# Mutating a minibinder against an Amycolatopsis DUF732 protein

Our target was a DUF732 domain-containing protein from Amycolatopsis.

Target sequence: MNRTIARATGAAVVLAGLMTLAPSVASAEETRAFLGTTVEKTSASAKRTALQQAYDHASAYGYTQDQCVIIHLYSVKISFVMYRGEAGIHCTK

Starting binder: QDEEELVPYDPDKGKYSKEDIERLRRQKKRSIARMKREGYSEEDRQKAIRAYEEIFRQIEANQ

In silico complex, binder last:
Amino acid sequence: MNRTIARATGAAVVLAGLMTLAPSVASAEETRAFLGTTVEKTSASAKRTALQQAYDHASAYGYTQDQCVIIHLYSVKISFVMYRGEAGIHCTK
Amino acid sequence: QDEEELVPYDPDKGKYSKEDIERLRRQKKRSIARMKREGYSEEDRQKAIRAYEEIFRQIEANQ
Repeated sequence: MNRTIARATGAAVVLAGLMTLAPSVASAEETRAFLGTTVEKTSASAKRTALQQAYDHASAYGYTQDQCVIIHLYSVKISFVMYRGEAGIHCTK
Repeated sequence: QDEEELVPYDPDKGKYSKEDIERLRRQKKRSIARMKREGYSEEDRQKAIRAYEEIFRQIEANQ
């Protein structure tokens, strides 16, 4: 039982925003997954580019690459000359 | 061959169906096996496993 979201305090948090914000001193790691998908001419390029897209998405949320773990990296041939790359990362700060 | 390539994982999605959870479990199995075949270290594979476990914990907490 973690105290992250199980408190059912989402609505109270919104209303309590004007009272005090400091009480949330319990430093919980903030985690988020990000995905990338692309189409390229080789399997390797498709995977590399999809992974870079995932990292770019994470960067927009303030995560750096060293905060992220690859959880999915794959390509599939979708035609004679094209591959779809798929990447998933899980980031923690 | 089941080429289920990308299982949508969206941490902002409120509820996951039982089918979605099963797809994510299959994705985990395939992804970890692929990492082993592609030479990822045991440490890197364990990090991925722990990340999936956290994802499943968060999904379960939101149900």

Every structure and binding effect here was computed, not measured.

## P11E

We began with P11E, at a binder loop proline that rested against target Arg32. Following this mutation, predicted binding was greatly reduced. No reliable pose emerged; perhaps the rigid proline had helped shape the loop.

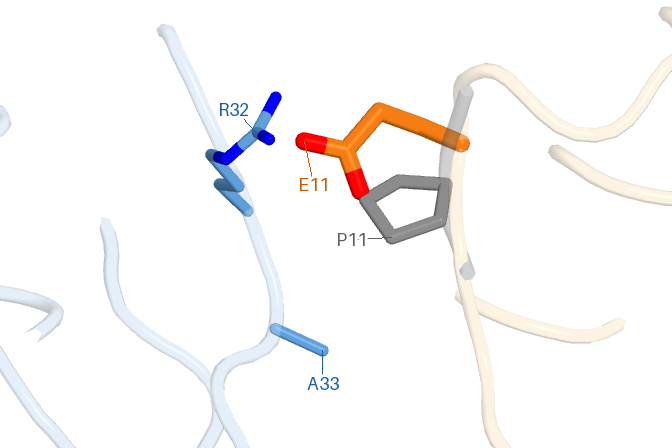
P11E overlaid on the parent pose, with the old side chain gray, the new one orange, and target Arg32 and Ala33 blue. Only one of the repeated predictions is pictured each time, with dashes for its possible hydrogen bonds; only those that persist from model to model count as bonds in the text.

## P8Q, S31D and Y40F

Binder Ser31 hydrogen-bonded to target His72, while Pro8 grazed target Leu35, and Tyr40 grazed target Ile70 and Leu73. The prediction classed these mutations as strongly affinity-reducing. The binder's placement became uncertain. Losing the serine's bond may have mattered, though that mutation was never tested alone.

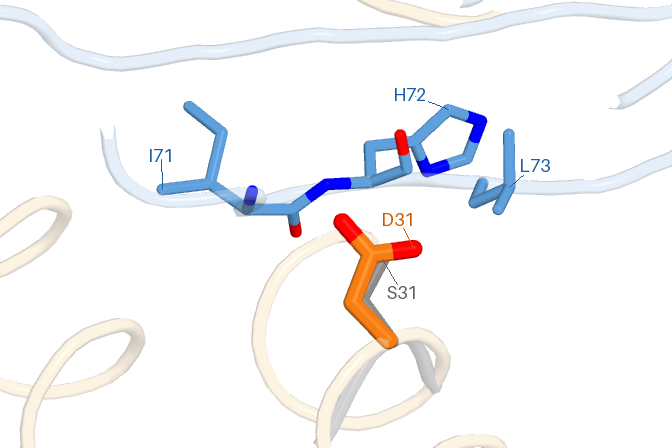
S31D overlaid on the parent pose, near target Ile71, His72 and Leu73.

## E3K, E38Q and E54I

Here three binder glutamates changed: Glu3 brushed target Tyr74, Glu38 formed a salt bridge with target Lys47, and Glu54 lay against target His90. Modelled binding afterwards was much weaker. There was no dependable pose, but removing three negative charges could have upset the electrostatic match.

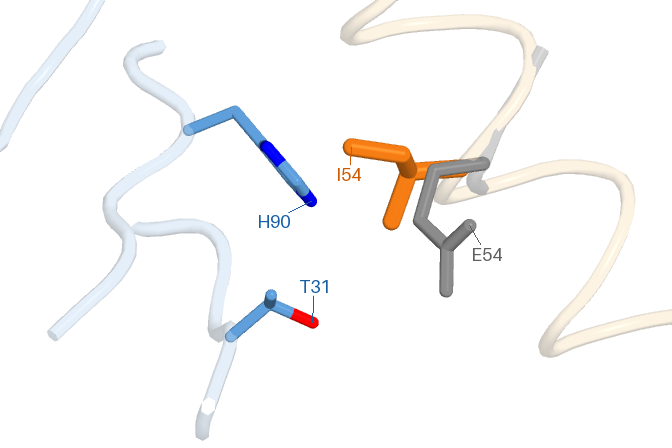
E54I overlaid on the parent pose, near target Thr31 and His90.

## M35V, Y40F and A48L

Binder Met35 packed against target Ile70 and Ile71. Tyr40 lightly touched target Ile70 and Leu73, as Ala48 did target Val69 through Ile71. Following these mutations, computed binding fell sharply. No clear arrangement emerged; shortening one side chain and enlarging another may have spoiled the hydrophobic fit.

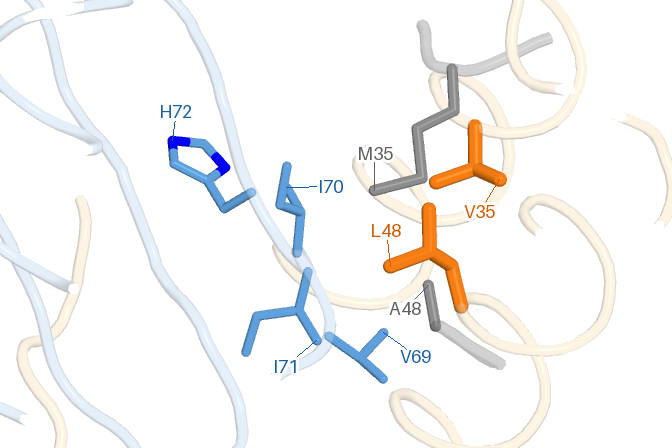
A48L and M35V overlaid on the parent pose, along target Val69 through His72.

## Q27H

Gln27, in the binder's first helix, leaned on target His72. This mutation was predicted to be strongly affinity-reducing. The binder could not be placed reliably. Possibly a stiff ring fitted less well than a flexible amide.

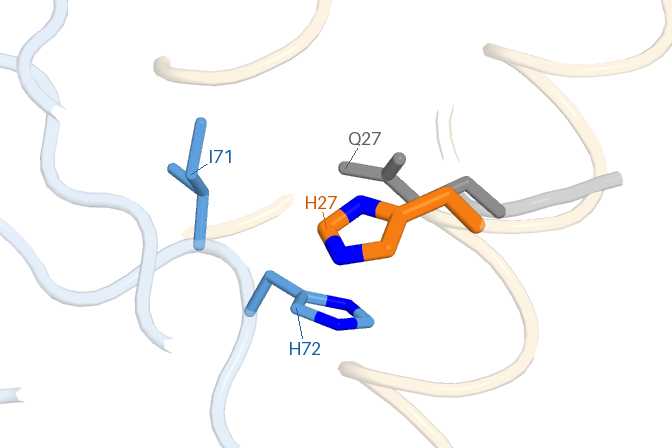
Q27H overlaid on the parent pose, beside target Ile71 and His72.

## L6K, Y9V and A51L

Binder Leu6 touched target Leu35, His72 and Glu86; Tyr9 touched target Ala33; and Ala51 touched target His90. Expected binding after these mutations was far weaker. Without a trustworthy pose, we could only suspect lost hydrophobic contact in the loop, or crowding at position 51.

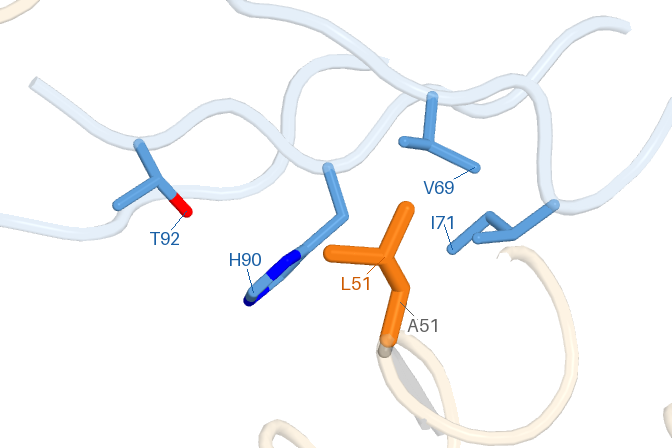
A51L overlaid on the parent pose, among target Val69, Ile71, His90 and Thr92.

## P8G, Y40F and E54D

Recall that binder Pro8 skimmed target Leu35, Tyr40 skimmed target Ile70 and Leu73, and Glu54 rested on target His90. Following these mutations, predicted binding was enhanced, and this design became the parent sequence.

The shorter Asp54 hydrogen-bonded to target His90. Phe40, lacking the hydroxyl, settled onto hydrophobic target Ile70 and Leu73. Gly8 grazed target Ala33, and its flexibility may have helped binder Tyr9 reach target Thr31 and form a backbone-to-backbone hydrogen bond with Ala33. Together, these gains apparently outweighed the contacts that binder Met35, Lys47 and Gln58 lost with target Ile70, Val69 and Thr31, respectively.

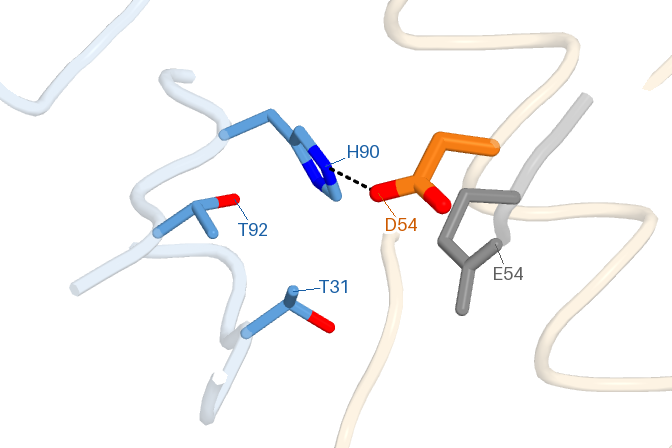
E54D with target Thr31, His90 and Thr92.

## D10G, K47R and I55M

In the new parent sequence, Asp10 formed a salt bridge with target Arg32, binder Lys47 brushed target Val69, and Ile55 lay against target His90. The prediction marked these mutations as strongly affinity-reducing.

The pose shifted. Arg47 packed against target Val69, and Met55 against target Ile71 and His90, but Gly10 made no lasting contact and Asp54 lost its hydrogen bond. The added packing probably could not replace those polar interactions.

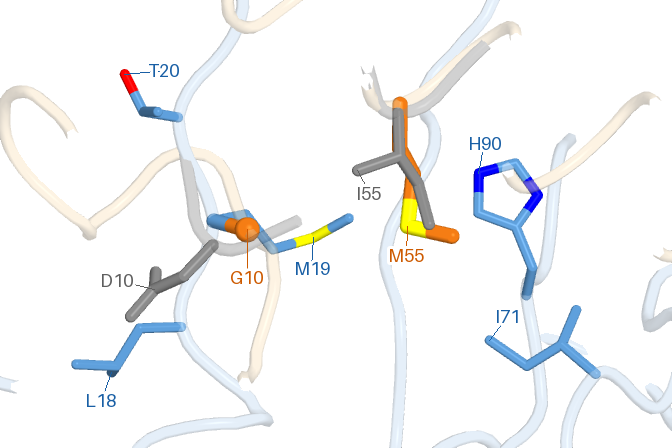
I55M and D10G, with the parent overlaid on the new pose, and target Leu18, Met19, Thr20, Ile71 and His90.

## D10G, P11E and I55M

Binder Asp10 and Pro11 both engaged target Arg32, while Ile55 met target His90. Computed binding after these mutations was much weaker. No convincing pose appeared. P11E had been harmful alone, suggesting that adding an acid here could not substitute for the original loop.

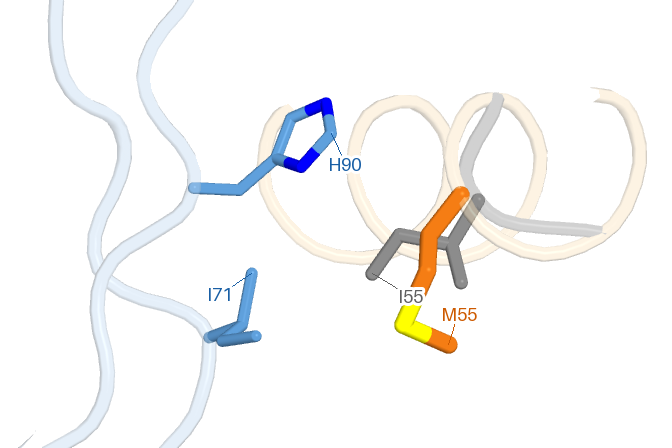
I55M overlaid on the parent pose, beside target Ile71 and His90.

## E5P

Glu5, in the binder's opening loop, had no persistent contact with the target. Following E5P, modelled binding was enhanced, and this design became the parent sequence.

Pro5 made no lasting contact either. Elsewhere, binder Tyr9, Ala48 and Asp54 gained packing against target Ala33, Ile71 and His90, respectively, while Ala51 lost its packing against target Val69. Proline restricts the backbone, so it may have helped indirectly by steadying the loop.

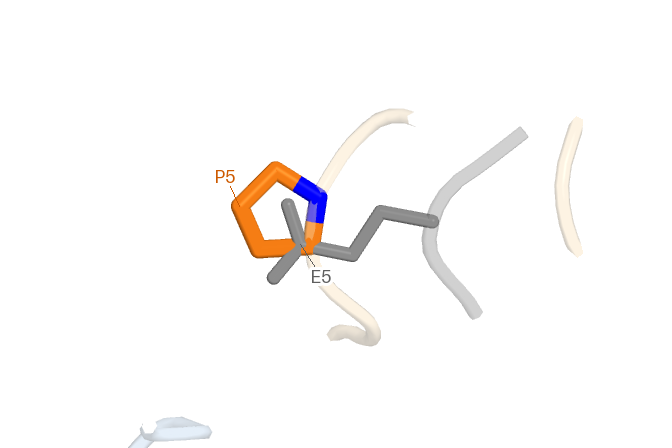
E5P, with no target residue close enough to draw.

## L6F, Y9I and E38K

Binder Leu6 sat against target Leu35 and His72, Tyr9 held target Thr31 and Ala33, and Glu38 paired with target Lys47. These mutations were computed to be strongly affinity-reducing. The pose was unresolved, although repulsion between the two lysines was one plausible cause.

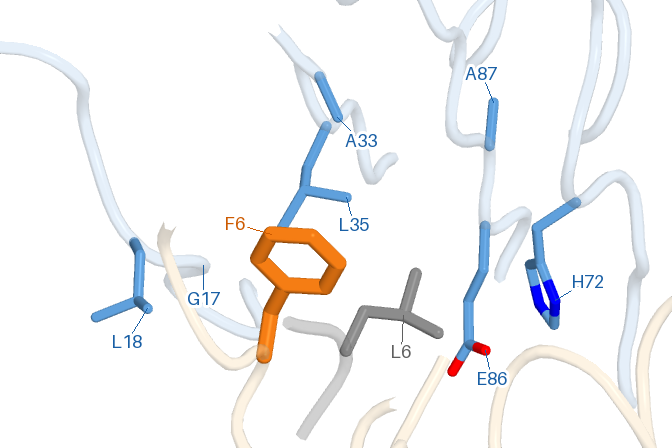
L6F overlaid on the parent pose, near target Leu35, His72 and Glu86.

## G8Y, Y9I and D12S

Binder Gly8 grazed target Ala33 and Leu35, Tyr9 engaged target Thr31 and Ala33, and Asp12 formed a salt bridge with target Arg32. Predicted binding afterwards was far weaker.

Tyr8 now packed against target Leu35, but Ile9 kept only its packing with target Ala33, and neither Ser12 nor Asp10 paired with target Arg32. Losing the salt bridges and the backbone hydrogen bond probably outweighed the new contact.

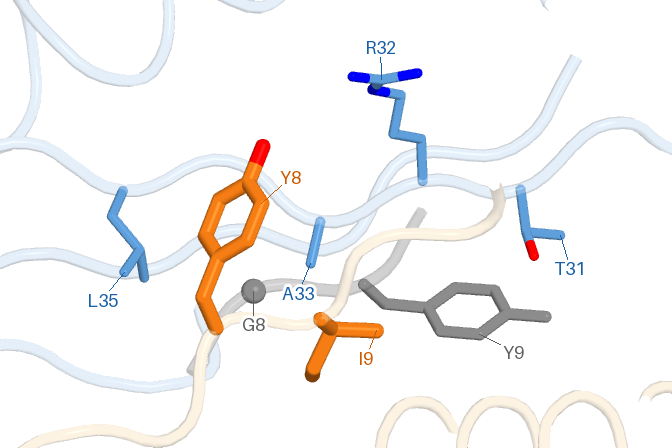
Y9I and G8Y with target Thr31, Arg32, Ala33 and Leu35.

## L6M, Y9A and R34F

Binder Leu6 contacted target Leu35 and His72, Tyr9 contacted target Thr31 and Ala33, and Arg34 lay on target Tyr74. Following these mutations, expected binding dropped steeply. No reliable placement remained; removing the tyrosine ring may have contributed.

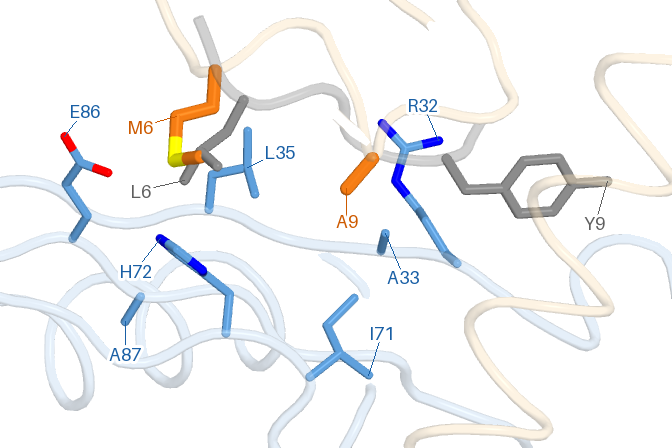
L6M and Y9A with target Arg32, Ala33, Leu35 and His72.

## A48D

Ala48, in the binder's second helix, nestled against target Ile71. The prediction labelled A48D strongly affinity-reducing. The pose became uncertain, probably because a larger, charged side chain was poorly suited to this hydrophobic patch.

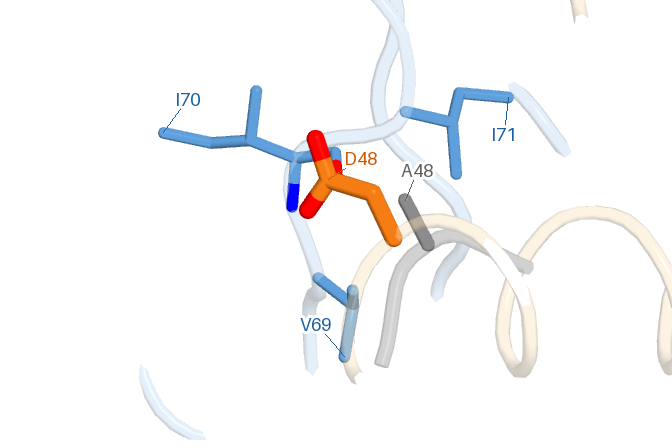
A48D overlaid on the parent pose, against target Val69, Ile70 and Ile71.

## V7E, D12W and Q58Y

Binder Val7 brushed target Leu35, Asp12 paired with target Arg32, and Gln58 had regained its hydrogen bond to target Thr31. Modelled binding after these mutations was much weaker. No firm pose emerged, but bulky aromatics may have disrupted both polar contacts.

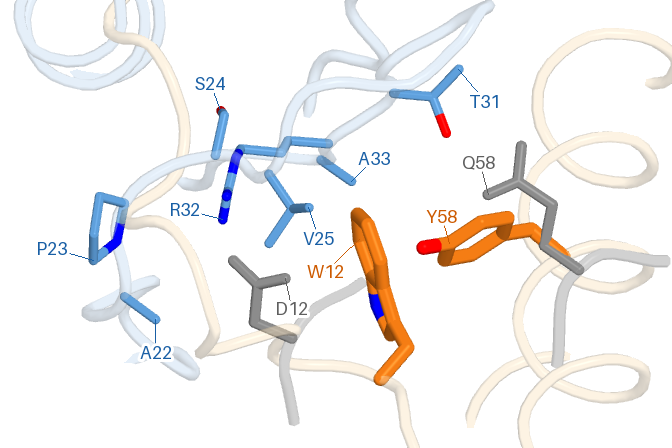
D12W and Q58Y overlaid on the parent pose, near target Thr31, Arg32 and Ala33.

## Y9F, E38Y and D54Y

Binder Tyr9 engaged target Thr31 and Ala33, Glu38 paired with target Lys47, and Asp54 hydrogen-bonded to target His90. Following these mutations, predicted binding was reduced.

Phe9 retained only packing with target Ala33. Tyr38 lay against target Lys47 and Leu73, and Tyr54 against target Thr31 and His90. This aromatic packing apparently did not repay the lost salt bridge or the hydrogen bonds lost at binder positions 9, 54 and 58.

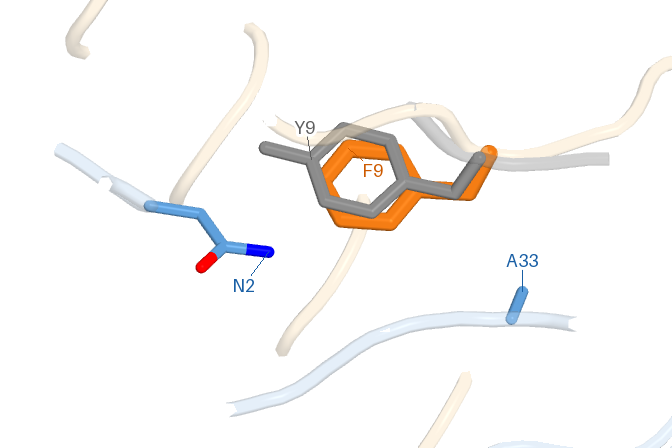
Y9F, with the parent overlaid on the new pose, near target Asn2 and Ala33.

## L6Q, S31M and D54N

Binder Leu6 touched target Leu35 and His72, while Ser31 and Asp54 hydrogen-bonded to target His72 and His90, respectively. These mutations were predicted to be strongly affinity-reducing. With no dependable pose the cause stayed open, though contacts with both histidines may have suffered.

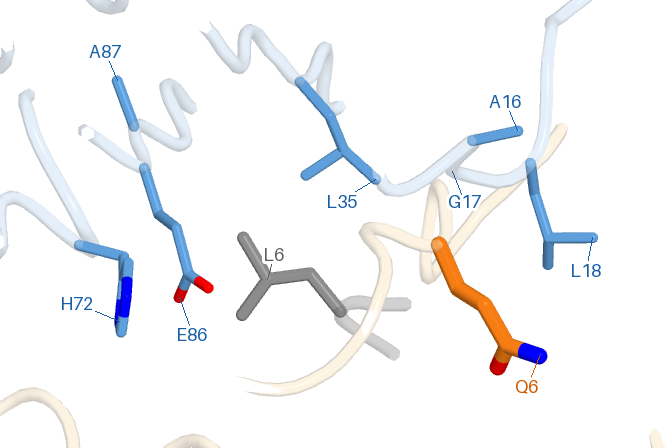
L6Q overlaid on the parent pose, near target Leu35, His72 and Glu86.

## E5P, P8G, Y40F and E54D together

The best design carried these four mutations, and its predicted binding was far better than that of the starting binder.

Final binder: QDEEPLVGYDPDKGKYSKEDIERLRRQKKRSIARMKREGFSEEDRQKAIRAYEDIFRQIEANQ

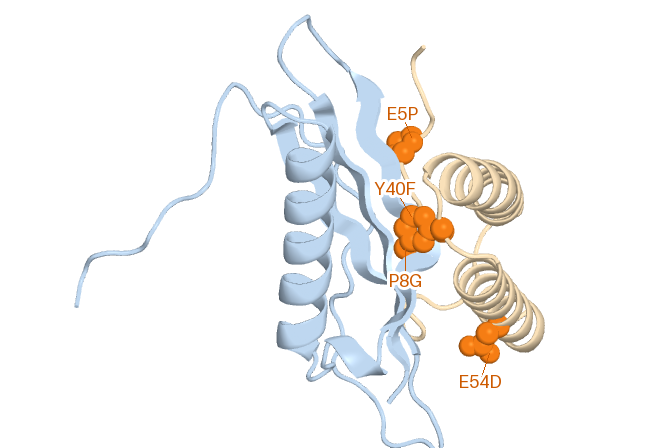
The final complex, with the target pale blue, the binder pale orange and the mutated side chains as orange spheres.

So what did the predictions favor? They favored hydrophobic side chains over target Ile70, Ile71 and Leu73: binder Met35, Phe40, a small Ala48, and Tyr52, which also hydrogen-bonded to the Ile71 backbone. The target's histidines had short polar partners, binder Ser31 for His72 and Asp54 for His90, with Ala51 and Ile55 packing alongside. Acids met the target's positive charges, binder Asp10 and Asp12 at Arg32 and Glu38 at Lys47.

In the binder loop, the preferred design kept Leu6 against target Leu35 and His72, and Tyr9 along target Thr31 and Ala33, with Pro5, Gly8 and Pro11 probably setting the shape.

The clearest things to avoid, each tested alone, were glutamate at binder position 11, histidine at 27 and aspartate at 48. The combined mutations also argued against trading salt bridges and hydrogen bonds for extra bulk.